Side-chain swaps in a nanobody against a Pseudomonas DUF3509 protein

The target is a DUF3509 domain-containing protein from Pseudomonas: MNTYLAQLAVEVAERYVIQTERHAEGLSISCRDLKGNLVASRILTAKQLRNASLVSLVMADLKSVLLAPQPLPPITPLPESLHPSAS

The starting nanobody, numbered sequentially along its chain: QVQLVESGGGSVQAGGSLRLSCAASGYTSSIYSVAWFRQAPGKGDERVAVIYTKTGTTNYADSVKGRFTISQDNAKNTVYLQMNSLKPEDTALYYCASTDDENPGMGKQNWGQGTQVTVSS

Here is the predicted structure of the unmutated complex.
Amino acid sequence: MNTYLAQLAVEVAERYVIQTERHAEGLSISCRDLKGNLVASRILTAKQLRNASLVSLVMADLKSVLLAPQPLPPITPLPESLHPSAS
Amino acid sequence: QVQLVESGGGSVQAGGSLRLSCAASGYTSSIYSVAWFRQAPGKGDERVAVIYTKTGTTNYADSVKGRFTISQDNAKNTVYLQMNSLKPEDTALYYCASTDDENPGMGKQNWGQGTQVTVSS
Repeated sequence: MNTYLAQLAVEVAERYVIQTERHAEGLSISCRDLKGNLVASRILTAKQLRNASLVSLVMADLKSVLLAPQPLPPITPLPESLHPSAS
Repeated sequence: QVQLVESGGGSVQAGGSLRLSCAASGYTSSIYSVAWFRQAPGKGDERVAVIYTKTGTTNYADSVKGRFTISQDNAKNTVYLQMNSLKPEDTALYYCASTDDENPGMGKQNWGQGTQVTVSS
């Protein structure tokens, strides 16, 4: 997990910064453009993190989105799910 | 947060049918779309079907078009994948995933744990 995300962070560094937050309930992945705007987000529960096939799918999907030719636009934050105070 | 649980997988002979279910719980009113993916060794990941739950619009991969049907039952917060005329090539681990926002970067935010489908020749 950490090695995959570290490699992806290098691959996309010209356009995005990847931030992860680990906690007892799982893993949050936030991707921001170079101005700091959130452009992508993924959440995996602790149970999901133990499922290697699922983790592979989620990481491949995220990579495909971040490496797409068109840069991602900033996300409009939702009040309860995508804007934790931890940012 | 949305939780998704897949069920309905199993073993069938080629030409048979299975119906997969993806039951959603939690903040289900936020769900924008639900998709089914499959993963098989050596074949990579494939999105086989998607339904946009607010409009009912559906889309299918060419490999399953005409054989699979995605549908929803909003009263049960459940999305179904009816799989007919199954082939050995359909053998895979099937996952459902939801998108909680129409923004492209939100992608698949919630994933189920997967259900195995095995099709014998």

All structures and outcomes here are computed predictions, and none is measured.

Is this binder improved by swapping asparagine 103 to leucine, glycine 105 to tryptophan and glycine 107 to glutamine? Prediction: it appears not; binding worsens. In the starting design, the template for now, these residues lie in the CDR3 loop. Asn103 rests on target Ile75, Gly105 makes a backbone hydrogen bond to target Arg42, and Gly107 grazes that arginine. The variant has no reliable pose, perhaps because larger residues crowd the glycine sites.

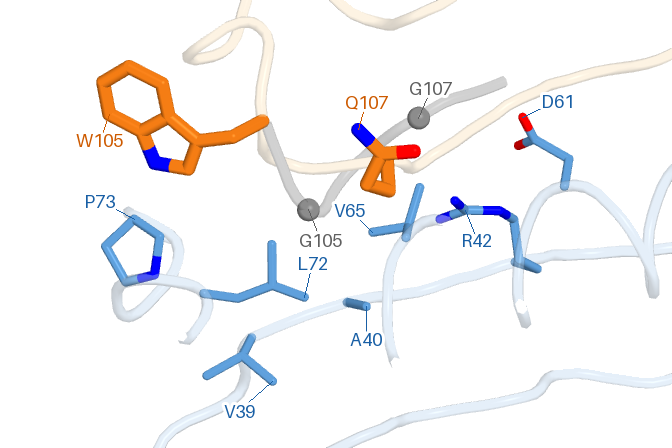
Glycine 105 to tryptophan and glycine 107 to glutamine on the template's pose, with old side chains gray, new ones orange and target residues, including Arg42 and Asp61, blue. Dashes in these pictures mark polar contacts in a single prediction; the text counts only contacts that most of the models share.

What verdict would you give glycine 105 to serine with glutamine 109 to phenylalanine? Prediction: unfavourable; binding goes down. Gln109, also in CDR3, only brushes target Ser41 and Ile43, so it has little to lose, yet the model cannot place this variant with confidence. Even serine may restrict the backbone that Gly105 presents to target Arg42.

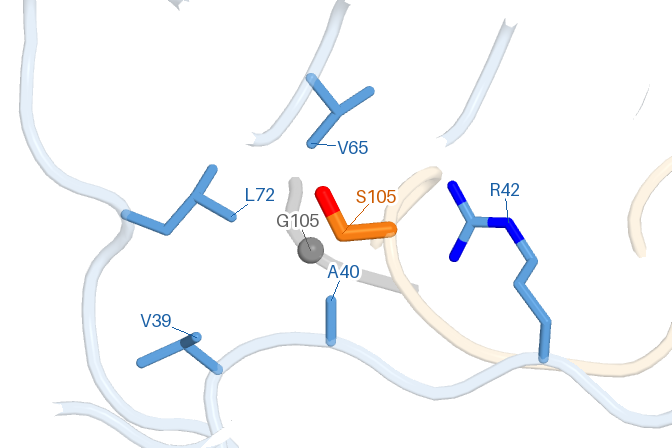
Glycine 105 to serine, near target Val39, Ala40 and Arg42.

Could you tell me whether glycine 105 to serine with glutamine 109 to aspartate improves affinity? Prediction: no, affinity drops. The pose is again uncertain. An aromatic ring and an acid at 109 give the same result, which casts suspicion on the shared serine, though it is never tested alone.

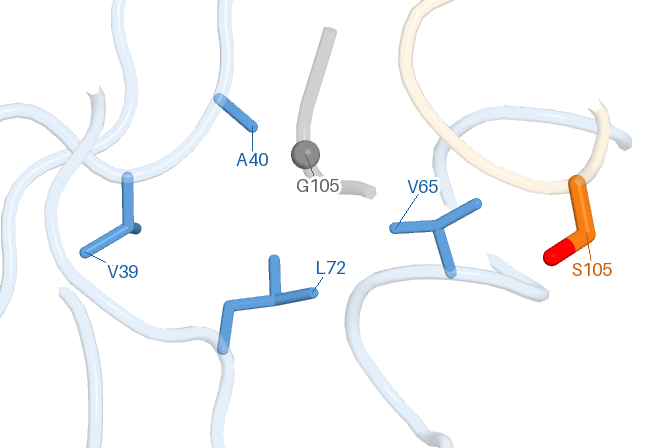
Glycine 105 to serine on the template's pose, near target Val39, Ala40 and Val65.

Is the binder improved by threonine 57 to serine, methionine 106 to arginine and glutamine 109 to arginine? Prediction: it appears so, and this becomes the template. Position 57, in CDR2, has no lasting target contact either way. In CDR3, Met106 lies against target Ile75, and Arg106 reaches Pro73 as well. Arg109 pairs backbone to backbone with target Ser41 and forms a salt bridge with Asp61, while packing against the like-charged Arg42.

The pose shifts, so that binder Gly107 hydrogen-bonds to target Val39 and Arg42 and Lys108 meets Ile43, although Asn103 leaves Ile75. Closer pairing with the target's strand may explain the gain.

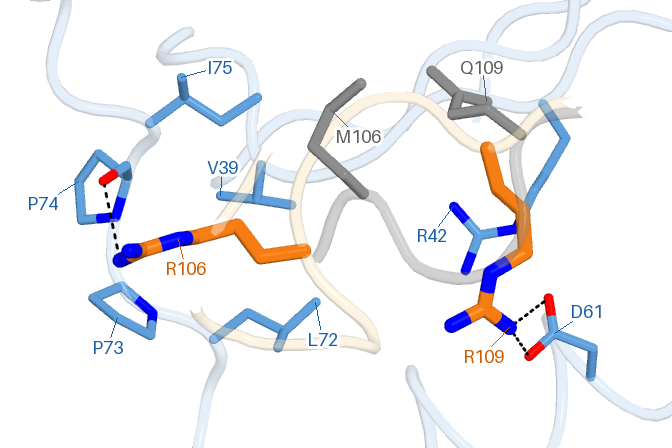
Methionine 106 to arginine and glutamine 109 to arginine, with target Arg42, Asp61, Pro73 and Ile75.

How would you judge asparagine 103 to proline with arginine 109 to alanine? Prediction: unfavourable; binding falls sharply. No dependable pose emerges. Asn103 only skims target Leu72 and Pro73 in this template, but proline could constrain the loop, and alanine is too short to replace Arg109's packing on target Arg42.

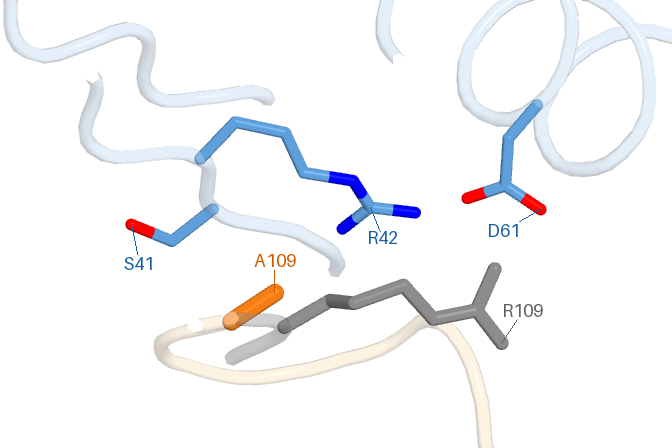
Arginine 109 to alanine, beside target Ser41, Arg42 and Asp61.

Would you tell me whether glycine 107 to isoleucine with arginine 109 to glutamate raises affinity? Prediction: no, affinity drops steeply. The variant finds no settled position. Gly107's backbone bonds to target Val39, Ser41 and Arg42, a close fit that a branched side chain could spoil. Glutamate also puts a negative charge where Arg109 pairs with target Asp61.

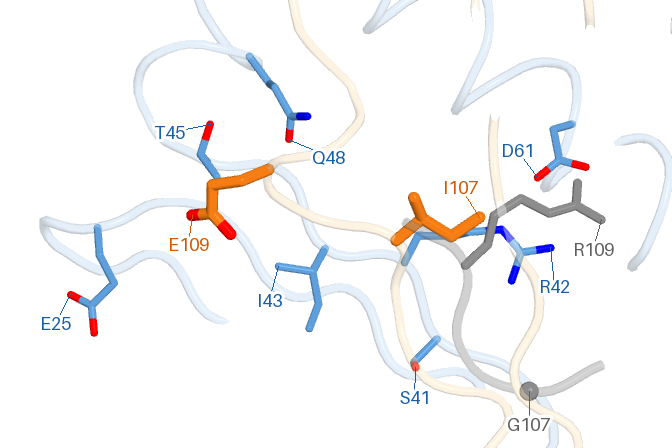
Glycine 107 to isoleucine and arginine 109 to glutamate on the template's pose, near target Ser41, Arg42 and Asp61.

Does the binder benefit from glycine 105 to tryptophan and arginine 109 to asparagine? Prediction: it appears not; binding is much worse. The model offers no trustworthy pose. Tryptophan adds bulk where Gly105's backbone meets target Arg42, and asparagine lacks the reach of Arg109. Either could be responsible.

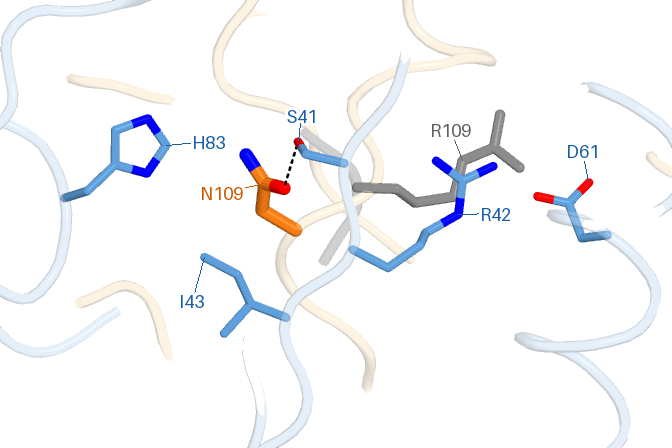
Arginine 109 to asparagine, near target Ser41, Arg42 and Asp61.

What is your verdict on aspartate 101 to asparagine with lysine 108 to tyrosine? Prediction: favourable; binding goes up, and both swaps join the template. Position 101, in CDR3, holds no steady target contact before or after. Lys108 leans on target Ile43, whereas Tyr108 packs against Asp61 on a target helix and hydrogen-bonds through its backbone to Arg42 and Asp61.

The pose moves again. Binder Gln39, Glu102 and Asn103 gain packing on target Leu57, Leu78 and Ile75 respectively, while Gly105 loses its bond to Arg42 and Gly107 its bonds to Val39 and Ser41. The broad ring may seat the loop better, though removing the charge at 101 could also contribute.

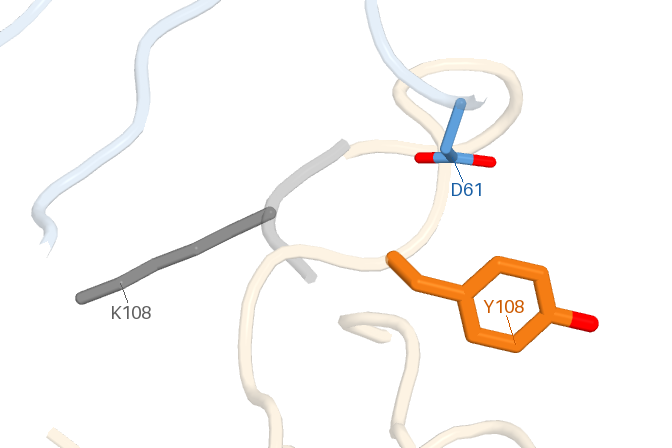
Lysine 108 to tyrosine beside target Asp61, with the old binder laid onto the new pose.

Can you say whether glycine 107 to proline with tyrosine 108 to glycine improves affinity? Prediction: no, affinity drops heavily. The pose becomes unreliable. Gly107 now only grazes target Arg42, Asp61 and Val65, but proline would stiffen the backbone there, and glycine at 108 removes the ring that covers Asp61.

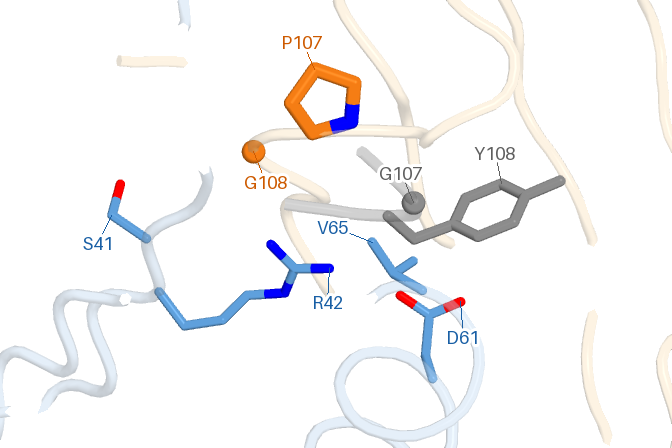
Glycine 107 to proline and tyrosine 108 to glycine on the template's pose, near target Arg42, Asp61 and Val65.

Is the binder improved by asparagine 103 to tyrosine and arginine 106 to leucine? Prediction: it appears not; binding worsens greatly. Tyr103 keeps the asparagine's contact with target Ile75 and its bond to the Thr76 backbone, and adds packing on Thr76. Position 106 changes more. In the template, Arg106 hydrogen-bonds to the backbone of target Val39, Pro73 and Pro74, bonds through its own backbone to Arg42, and lies along Leu72, Pro73 and Ile75.

Leucine, whose side chain cannot donate hydrogen bonds, keeps only Ile75. The pose shifts and binder Tyr108 loses its Arg42 bond and Asp61 packing, so losing the arginine is the likelier cause.

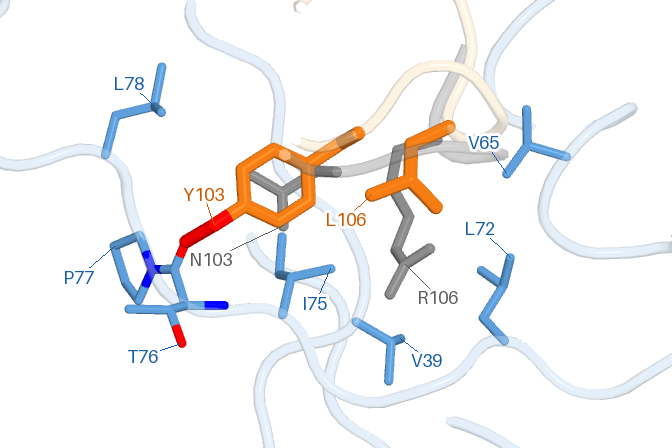
Arginine 106 to leucine and asparagine 103 to tyrosine, with target Val39, Leu72, Ile75 and Thr76.

What verdict would you give tyrosine 27 to asparagine, aspartate 100 to asparagine and glutamate 102 to phenylalanine? Prediction: neutral; binding is about flat, so the template stays. In CDR1, Tyr27 hardly reaches target Glu80, while Asn27 packs against it and forms a hydrogen bond. In CDR3, position 100 still just brushes target Leu78, and Phe102 adds Pro79 to the existing Leu78 contact. The added contacts bring no clear gain, and the structure does not show why.

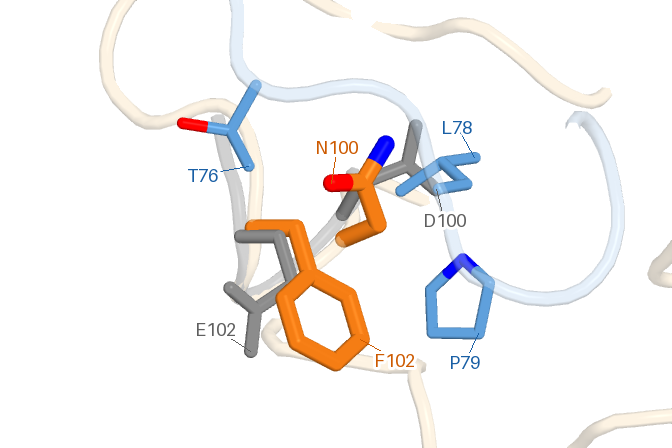
Glutamate 102 to phenylalanine and aspartate 100 to asparagine, with target Thr76, Leu78 and Pro79.

Could you tell me whether arginine 106 to methionine with glycine 107 to glutamate improves affinity? Prediction: no, affinity falls a long way. The variant cannot be placed reliably. Restoring methionine gives up Arg106's side-chain bonds to the target backbone, and glutamate brings bulk and a like charge close to target Asp61.

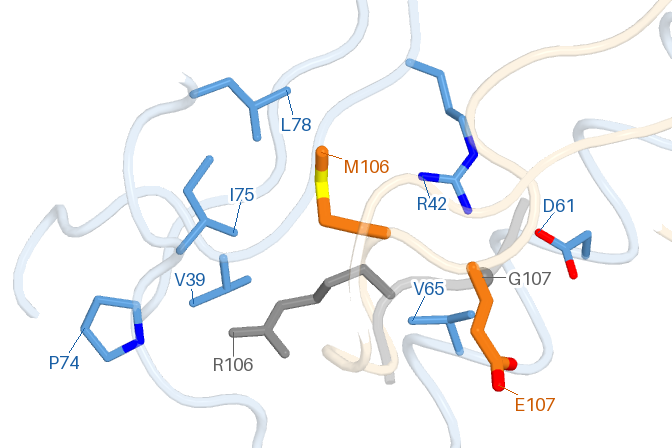
Arginine 106 to methionine and glycine 107 to glutamate on the template's pose, near target Val39, Arg42 and Asp61.

Does the binder gain from tyrosine 27 to leucine, arginine 106 to leucine and arginine 109 to proline? Prediction: it appears not; binding is far worse. Leu27 has no stable target contact, and Leu106 retains only the backbone bond to target Arg42. Arg109 hydrogen-bonds to target Ser41 in this template, but proline, lacking a backbone NH, merely brushes Ser41 and Arg42. Binder Gln39, in the framework, also loses target Ser53, Ser56 and Leu57, suggesting that damage in the loop spreads across the interface.

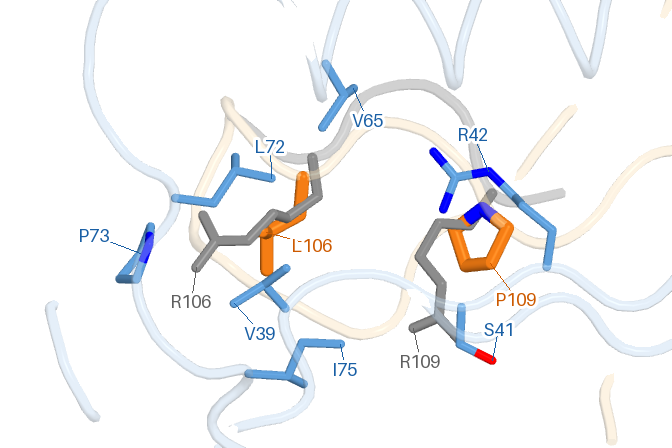
Arginine 106 to leucine and arginine 109 to proline, with target Ser41, Arg42, Pro73 and Ile75.

How would you rate tyrosine 27 to histidine with glutamate 102 to glutamine? Prediction: neutral; binding hardly moves, and neither swap is kept. His27 gives up a faint touch on target Glu80, and Gln102 packs on target Leu78 as glutamate does. That contact seems not to need a charge.

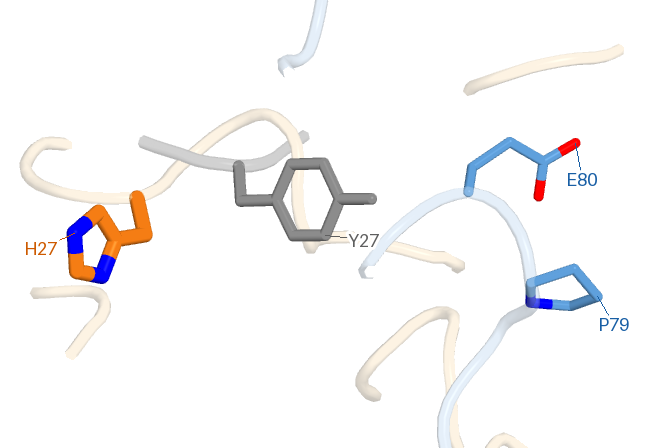
Tyrosine 27 to histidine, near target Pro79 and Glu80.

Would you tell me whether glycine 107 to aspartate, tyrosine 108 to lysine and arginine 109 to threonine raise affinity? Prediction: no, affinity drops sharply. No convincing pose remains. Together the swaps put an acid near target Asp61, remove the ring resting on it and shorten the residue bonded to target Ser41, so the blame cannot be divided.

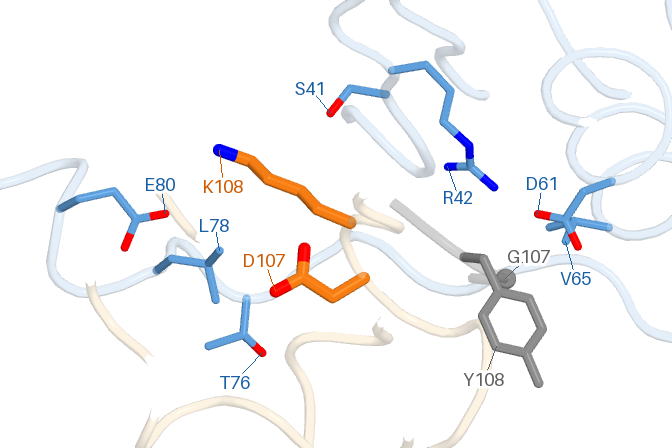
Glycine 107 to aspartate and tyrosine 108 to lysine on the template's pose, near target Arg42, Asp61 and Val65.

Is the binder improved by glutamate 102 to arginine, arginine 106 to lysine and glycine 107 to arginine? Prediction: it appears not; binding worsens greatly. The pose is uncertain. Arg102 reverses the charge beside target Leu78, and Lys106 keeps its charge but lacks arginine's flat, forked hydrogen-bonding tip. Acidic, basic and nonpolar replacements for Gly107 have now all accompanied a lost pose, which hints at a need for space or flexibility.

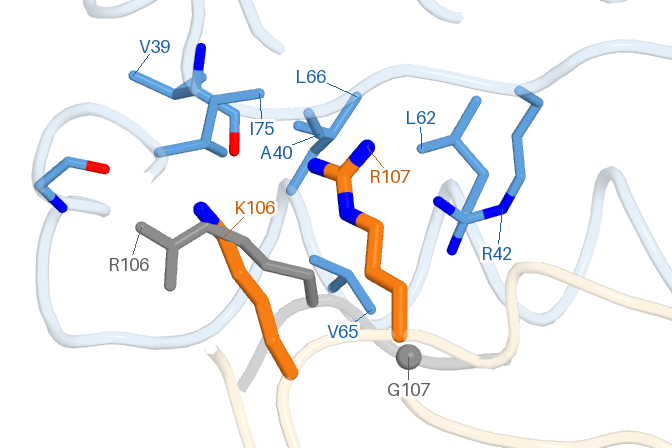
Arginine 106 to lysine and glycine 107 to arginine on the template's pose, near target Val39, Arg42 and Pro73.

What verdict would you give tyrosine 27 to phenylalanine with tyrosine 108 to valine? Prediction: unfavourable; binding goes down a great deal. Phe27 makes no steady target contact. Val108 loses the tyrosine's hold on target Arg42 and Asp61, just skimming Ser41 and Ile43. As the pose shifts, binder Gly105 regains its bond to target Arg42, but Gln39 and Tyr95 lose theirs to Ser53, and Asn103 its bond to Thr76. Position 27 has tolerated other swaps, so valine is the likelier cause.

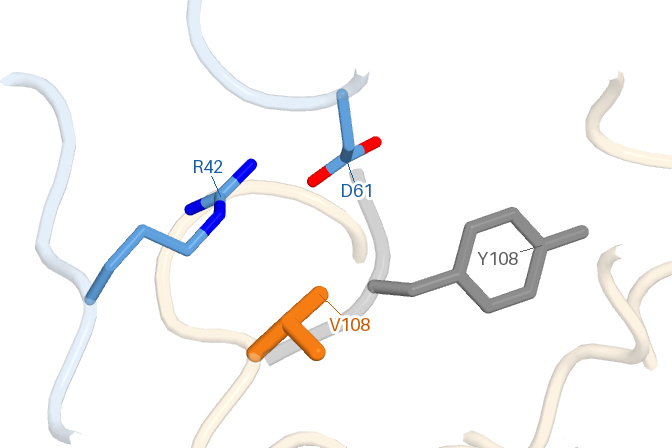
Tyrosine 108 to valine, with target Arg42 and Asp61.

Can you say whether asparagine 103 to leucine with arginine 109 to leucine improves affinity? Prediction: yes, affinity improves greatly, and this becomes the template. Leu103 stays on target Ile75, a natural nonpolar partner, without the bond to Thr76. Leu109 gives up the bonds to target Ser41 and packs on Arg42, with no like charge to repel it. Binder Gln39 and Glu102 lose their packing on target Leu57 and Leu78.

Better nonpolar fit and relief of repulsion may outweigh these losses, though neither leucine is isolated. Earlier variants that replace Arg109 all change another loop position too, and the earlier Leu103 variant also replaces both glycines, which may explain their different results.

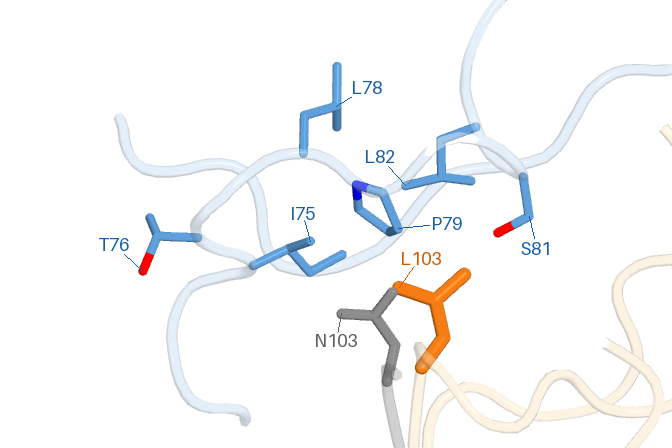
Asparagine 103 to leucine, with target Ile75, Thr76 and Leu78.

This variant is the best overall, with a confidently modelled interface and far better predicted binding than the start. It carries Ser57, Asn101, Leu103, Arg106, Tyr108 and Leu109: QVQLVESGGGSVQAGGSLRLSCAASGYTSSIYSVAWFRQAPGKGDERVAVIYTKTGSTNYADSVKGRFTISQDNAKNTVYLQMNSLKPEDTALYYCASTDNELPGRGYLNWGQGTQVTVSS

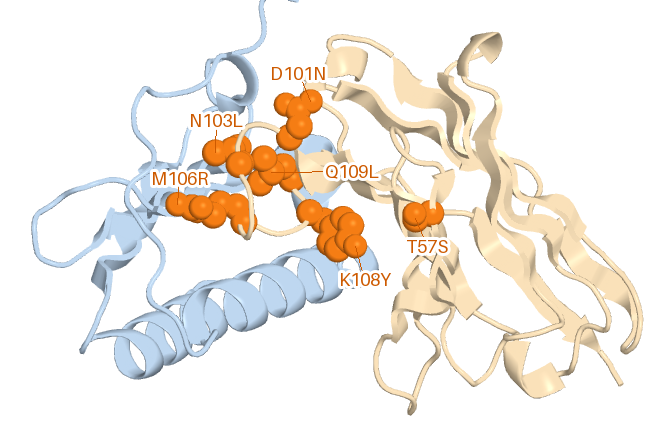
The final complex, target pale blue and binder pale orange, with side chains that differ from the start as orange spheres.

The predictions favour a binder that covers the target's helix with its framework and reaches the neighbouring strand and loop with CDR3. Binder Phe37, Asp45, Tyr95 and Trp111 gather around target Leu57, with Tyr95 and Trp111 also on Leu54. Binder Gln39, Tyr95 and Gln113 add hydrogen bonds around target Asn51, Ser53 and Ser56. None of these framework positions is varied here.

In CDR3, the models prefer arginine at 106 to bond with the backbone of target Val39 and Pro73, and tyrosine at 108 to lie against Asp61. Leucines at 103 and 109, tested as a pair, supply nonpolar packing on target Ile75 and Arg42. Binder positions 27, 100 and 102 appear tolerant but offer little gain. The predictions argue against replacing Gly105 or Gly107, trading Arg106 for leucine, methionine or lysine, shrinking Tyr108, or adding proline to the loop, although each of these lessons comes from swaps made in combination.